This site on a nucleotidyltransferase domain-containing protein from Eubacteriales poses a mixed chemical problem. Its exposed nonpolar side chains lie among acidic ones, so a binder must cover greasy surface without stranding charges away from water.

The target sequence: MIEEIRKNHRLMEREKKQIIEQRKQKAIKAANDIAAMLKEKYCVSRVVLFGSLVDGKFDDYSDIDLYVEELEEDYFAALHEAQMIAGEIEVSIACSTDVVDSMRLNIEEKGVQL

The starting binder, a nanobody: QVQLQESGGGLVQAGGSLRLSCAVSGSISGISYMGWYRQAPGKQREFVASIRDDGRTYYRDSVKGRFTISRDNAKNTVYLQMNSLKPEDTAVYYCNALKRKGSLAWKYTSYWGQGTQVTVSS

Predicted structure:
């Protein structure tokens, strides 16, 4: 009985890790597709991936966090199109004017340019 | 937590006008952006117009000069004035609100209304 409970717990943990890994791979692909779309349609020069996808703490509730320097005129249109690319994974787009200096430094130091 | 109620849709002749309204209620503090989207049968939902909390507005190219988004803060209502309507404007129009999620300025929760039908006859 105790051994069966432990076995079931290990199986559930393995399945959870598989689901999170699949979601992470989907999020990475979506982030690259979104960056390409932003550069092509919205003339964005630089897109930096940051947050849990970069720091290794991505989970079931994590967003795709993207930093761009400018996107003021068409922000809502760009965000909507990014969200359509990402499907169920939530997308957040931070512009340079949206972040405090300490966050900007962290993004520049630890982020991944896409 | 945020409720959106669209109104003002209907049937109109090409060249005519309609004014859509979106009344916002509930926990409205932190709503930074309001927008209108539309979806025609068999097509993807597309952006139409938006307004920021600082009053800046943005429009889909095909509606610039014909549509105007505005906000009445006293009534918590966003409007879409649609002039010179064309048959290709026929769609269900959805109101959208983006509310700040926590203290971060770029993270949002998205809320949608149920939609209002706009039909433009030739």
């Amino acid at each position: 009985m105790i051994e069966e409970i432990r076995k079931n717990h290990r199986l559930m943990e393995r399945e959870k890790k598989q689901i999170i890994e699949q979601r992470k791979q989907k999020a990475i692909k979506a982030a690259n597709d979104i960056a390409a779309m932003l550069k092509e349609k919205y003339c964005v020069s630089r897109v930096v991936l940051f947050g849990s996808l970069v720091d290794g703490k991505f989970d079931d509730y994590s967003d795709i966090d993207l930093y761009v320097e400018e996107l003021e005129e068409d922000y809502f249109a760009a965000l909507h199109e990014a969200q359509m690319i990402a499907g169920e994974i939530e997308v957040s787009i931070a512009c340079s004017t949206d972040v405090v200096d300490s966050m900007r430094l962290n993004i520049e130091e630890k982020g991944v340019q896409l | 937590q945020v409720q959106l109620q669209e109104s003002g849709g209907g049937l109109v002749q090409a060249g005519g006008s309609l004014r859509l309204s979106c009344a916002v209620s509930g926990s409205i503090s932190g709503i930074s952006y309001m927008g209108w989207y539309r979806q025609a049968p068999g097509k993807q939902r597309e952006f139409v117009a938006s307004i920021r909390d600082d009053g800046r507005t943005y429009y889909r190219d095909s509606v610039k000069g014909r549509f105007t988004i505005s906000r009445d803060n006293a009534k918590n209502t966003v409007y879409l004035q649609m002039n010179s309507l064309k048959p290709e404007d026929t769609a269900v129009y959805y109101c959208n609100a983006l509310k700040r999620k926590g203290s971060l300025a770029w993270k949002y929760t998205s809320y949608w209304g149920q939609g209002t039908q706009v039909t433009v006859s030739s």

Residues are numbered sequentially along each chain, not by an antibody scheme. All structures and binding outcomes here come from computational prediction, not measurement.

Initially, the binder's framework, CDR1 and CDR2 meet a helical face carrying target F76 and H80, while CDR3 reaches a strand and nearby acids. Each variant is compared with the parent, the best design so far.

## Variant 1: I51V

In a word, the prediction for I51V is neutral. Neither side chain at this CDR2 position holds a steady target contact. Binder F47 loses target A77 and binder S50 loses target F76, at little apparent cost. The parent stays.

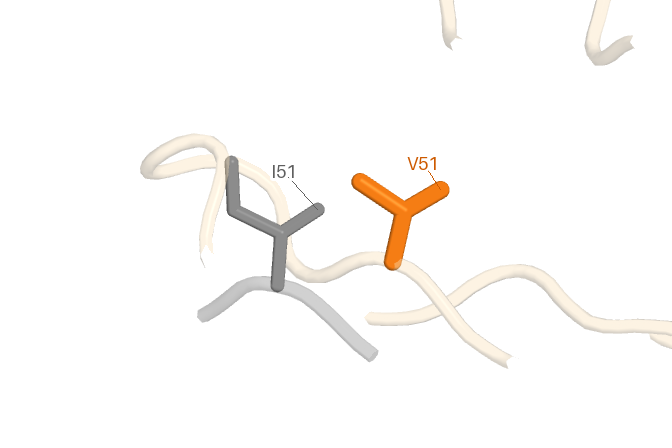
I51V, with the old side chain gray and the new orange; target residues, blue in close-ups, are too distant to appear. Each close-up shows one of several predicted models, with close polar atoms joined by dashes; a bond that most other predictions lack is treated as absent in the text.

## Variant 2: S50I and A105P

The S50I/A105P variant gains predicted affinity and becomes the parent. In CDR2, isoleucine offers target F76 more nonpolar surface than serine did. In CDR3, proline rests against target D98, which alanine only grazed, and may stiffen the loop. This comparison cannot divide the credit.

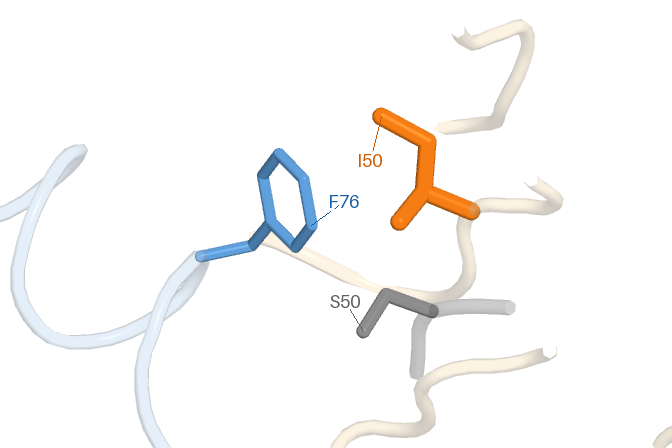
S50I beside target F76.

## Variant 3: Y108F

Y108F is worth a look because it improves predicted binding, and it is carried forward. This CDR3 ring brushes target E90 before, and both Y75 and E90 after losing its hydroxyl. Binder R56 gives up a salt bridge to target E72. These contacts do not explain the gain.

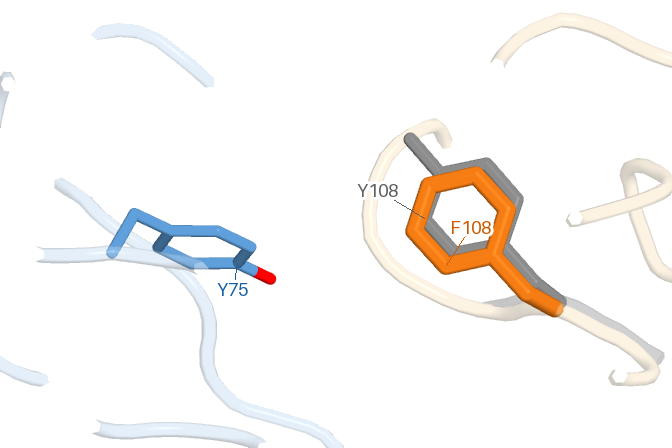
Y108F beside target Y75.

## Variant 4: K107E

Think of K107E as a severe downgrade to predicted binding. The CDR3 lysine forms salt bridges with target D63 and D65, whereas the variant cannot be placed reliably. Glutamate presumably turns attraction into repulsion, and K107 stays.

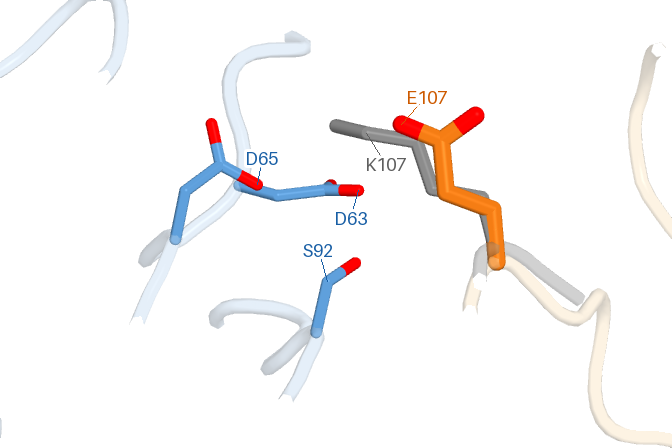
K107E with target D63, D65 and S92.

## Variant 5: I50S

Against the target, I50S is predicted to perform worse than the parent. The restored serine lets go of target F76. Binder R52 picks up that ring, but framework contacts with target F76, H80 and M84 disappear. This reversal isolates I50, which stays, and suggests that its nonpolar bulk helps seat the binder.

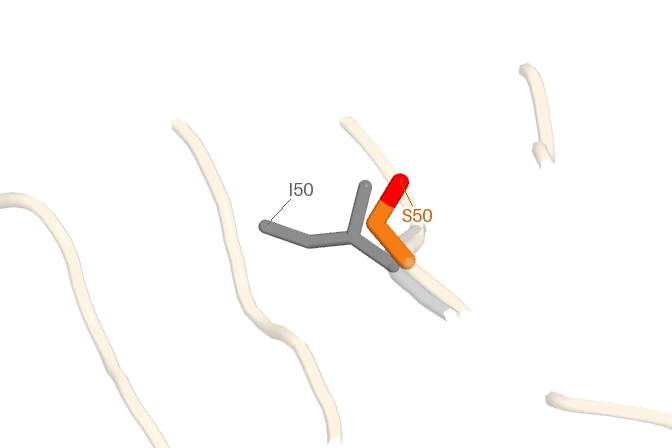
I50S, with the old binder laid onto the new pose and no target residue near enough to draw.

## Variant 6: W106L

The short verdict on W106L is far worse predicted binding. The CDR3 tryptophan spreads across target F50, strand residues S92, I93 and A94, and D98, V99 and M103. With leucine, no dependable pose emerges, perhaps because a small branched group cannot cover this broad patch. The parent stays.

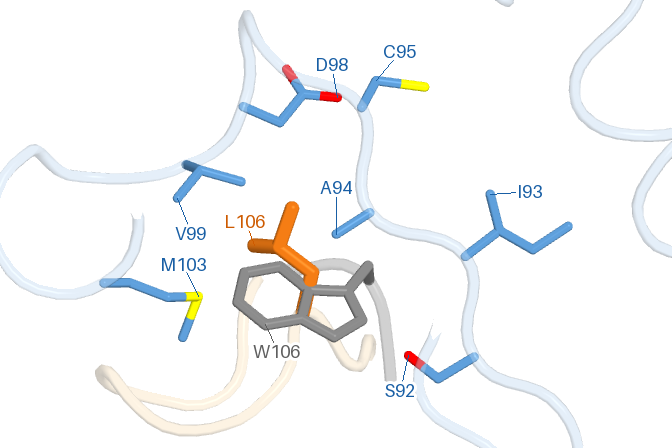
W106L with target S92 through C95, D98, V99 and M103.

## Variant 7: I50Y and L98W

The I50Y/L98W variant loses predicted affinity and is set aside. Both original residues lie against target F76. Binder Y50 instead hydrogen-bonds to the backbone of target E73, while W98 in CDR3 reaches target F76, L79 and H80. The pose shifts, and framework Q44 and R45 release target M84 and H80. The larger rings may crowd this face, though neither can be blamed alone.

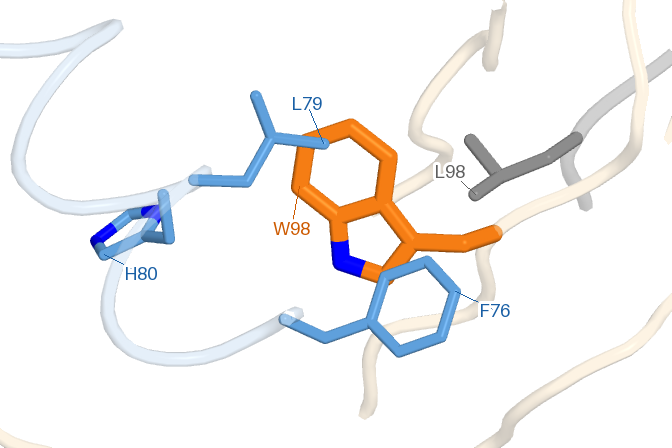
L98W with target F76, L79 and H80.

## Variant 8: K107R

K107R merits a look because it hardly moves predicted binding. Arginine keeps the salt bridge to target D65 but not D63, and framework W112 gains contact with target H80. Together with K107E, this suggests that positive charge matters more than side-chain shape. The parent keeps lysine.

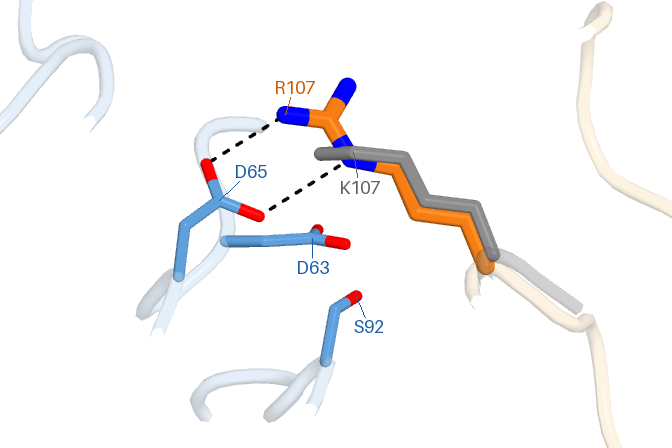
K107R with target D63, D65 and S92.

## Variant 9: Y33L

Consider Y33L a steep downgrade to modelled binding. The CDR1 tyrosine leans on target F76, and replacing it leaves no trustworthy pose. Leucine is nonpolar but lacks the flat aromatic face that probably suits F76. Y33 stays.

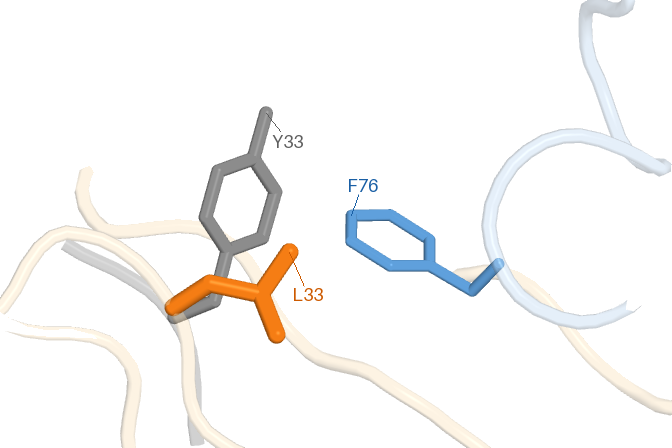
Y33L near target F76, with the variant laid onto the earlier design's pose.

## Variant 10: R56H and Y58R

The R56H/Y58R variant is expected to perform far worse than the parent, which stays. In CDR2, R56 has no stable partner, while Y58 touches target F76. The variant's placement is too uncertain to read contacts from, and the loss cannot be assigned to either mutation.

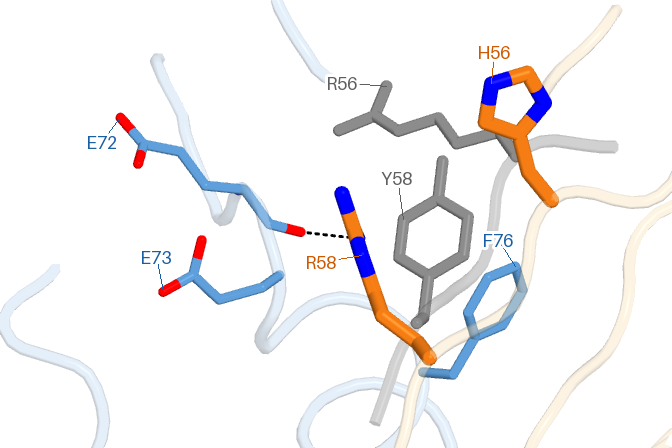
Y58R and R56H with target E72, E73 and F76.

## Variant 11: Y58E

Summed up in a word, Y58E is computed to be neutral. Where tyrosine met target F76, glutamate runs along target E73 to F76 and hydrogen-bonds to the backbone of Y75, F76 and A77. Those bonds may offset both the lost ring and the nearby negative charge of target D74. The parent is unchanged.

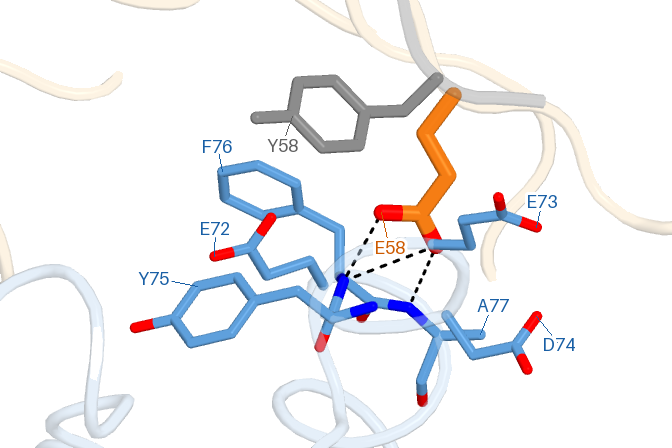
Y58E with target E72 through A77.

## Variant 12: Y58T

The Y58T variant gives up predicted affinity and is dropped. Threonine touches target E73 instead of F76. It seems too short to supply either tyrosine's ring contact or glutamate's backbone hydrogen bonds.

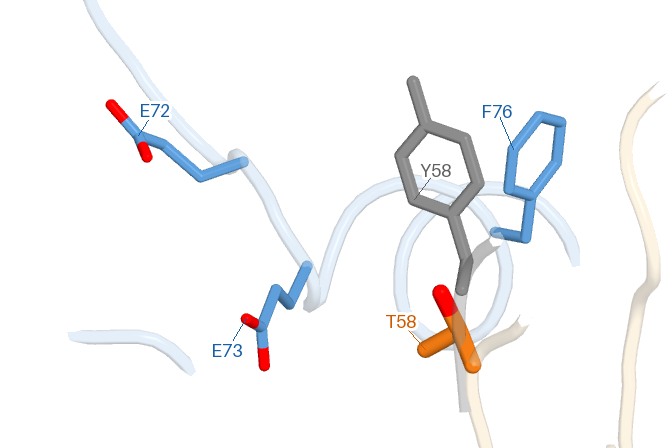
Y58T with target E72, E73 and F76.

## Variant 13: Y33P

Y33P deserves attention because it impairs predicted binding. Proline still touches target F76, and binder R52 joins it, but framework Q44, R45 and F47 lose contacts with the helical face. Again tyrosine seems preferred, and it stays, though the contacts do not explain why proline costs less than leucine.

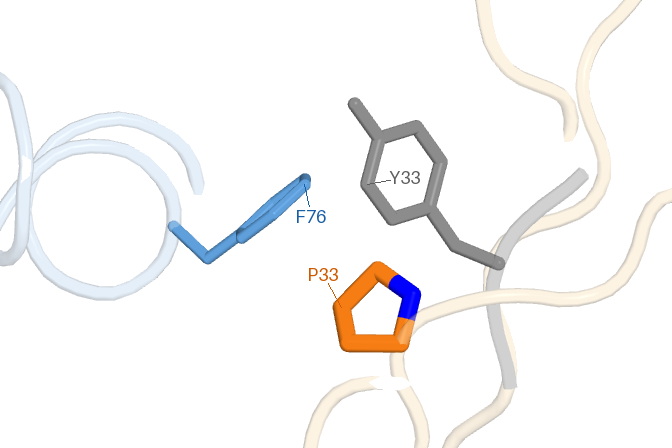
Y33P beside target F76.

## Variant 14: Y33K and Y59T

Think of Y33K with Y59T as a major downgrade in computed binding. In the parent, which stays, Y33 contacts target F76 and Y59 in CDR2 only skims target E73. The variant finds no convincing pose. Losing the ring at 33 would fit the earlier results, but Y59T may contribute.

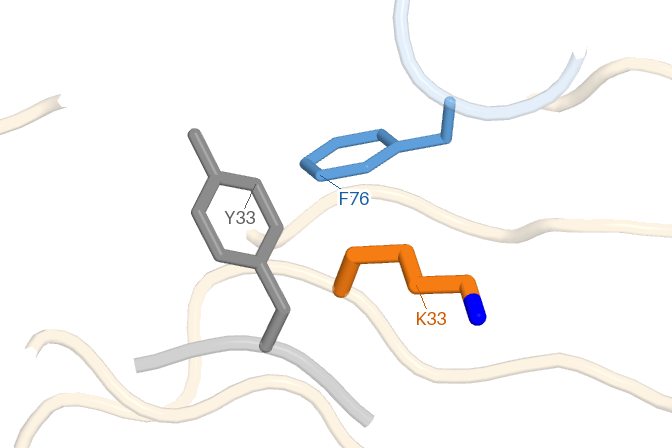
Y33K beside target F76.

## Variant 15: P105D and W106F

Against the target, P105D/W106F is predicted to fare much worse than the parent, and is discarded. Phenylalanine touches the same target residues as tryptophan, while aspartate only grazes target D98, where proline sat snugly. Charge repulsion, a looser loop or the smaller ring could each be responsible.

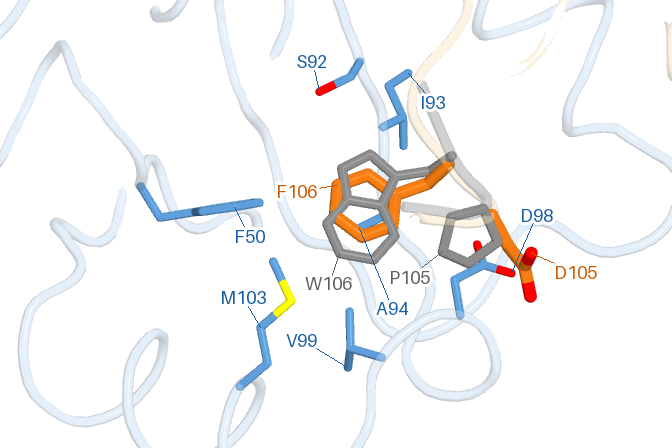
W106F and P105D with target F50, S92 through A94, D98, V99 and M103.

## Variant 16: M34V and W106Y

In a word, the prediction for M34V with W106Y is better, and both are kept. Position 34 in CDR1 has no steady target contact before or after. Tyrosine covers tryptophan's patch except target V99, and framework W112 gains target H80. A ring with a polar edge may suit this partly polar patch, but valine could also act indirectly, so neither earns sole credit.

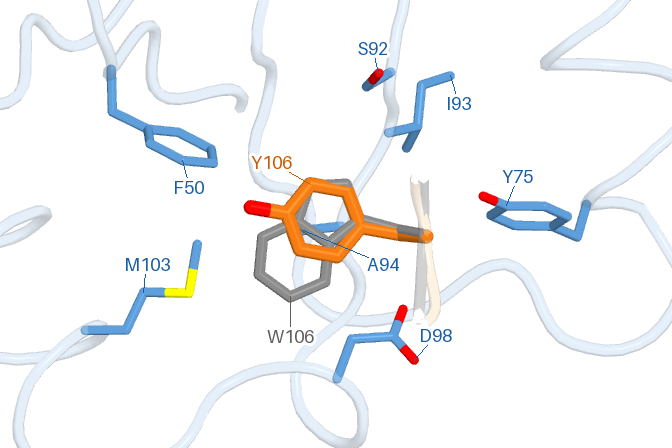
W106Y with target F50, Y75, S92 through A94, D98 and M103.

The best design carries M34V, S50I, A105P, W106Y and Y108F. Its interface is modelled with confidence, and its predicted binding is far better than the starting binder's.

The final sequence: QVQLQESGGGLVQAGGSLRLSCAVSGSISGISYVGWYRQAPGKQREFVAIIRDDGRTYYRDSVKGRFTISRDNAKNTVYLQMNSLKPEDTAVYYCNALKRKGSLPYKFTSYWGQGTQVTVSS

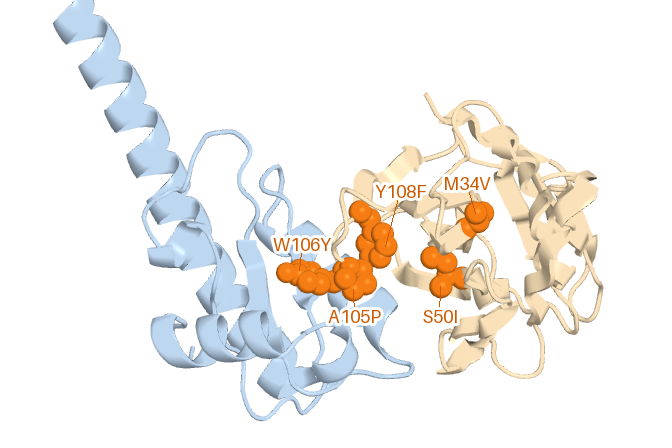
The final complex, with the target pale blue, the binder pale orange and side chains that differ from the start as orange spheres.

On the helical face, the predictions favor enclosing target F76 with binder Y33, F47, I50, Y58 and L98, while the framework holds target H80 and M84. Position 33 does best with tyrosine and position 50 with isoleucine, whereas 58 also accepts a glutamate that reaches the target backbone.

In CDR3, they favor tryptophan or tyrosine at 106 over the patch around target I93, and a positive charge at 107 facing target D63 and D65. The best design also has proline at 105, phenylalanine at 108, and salt bridges from binder R56 and K101 to target E73 and E90.

The predictions argue against an acid at 107, leucine at 106, removing the ring at 33, serine at 50 and threonine at 58. They also disfavor enlarging 50 and 98 together, and the pairs P105D/W106F and R56H/Y58R.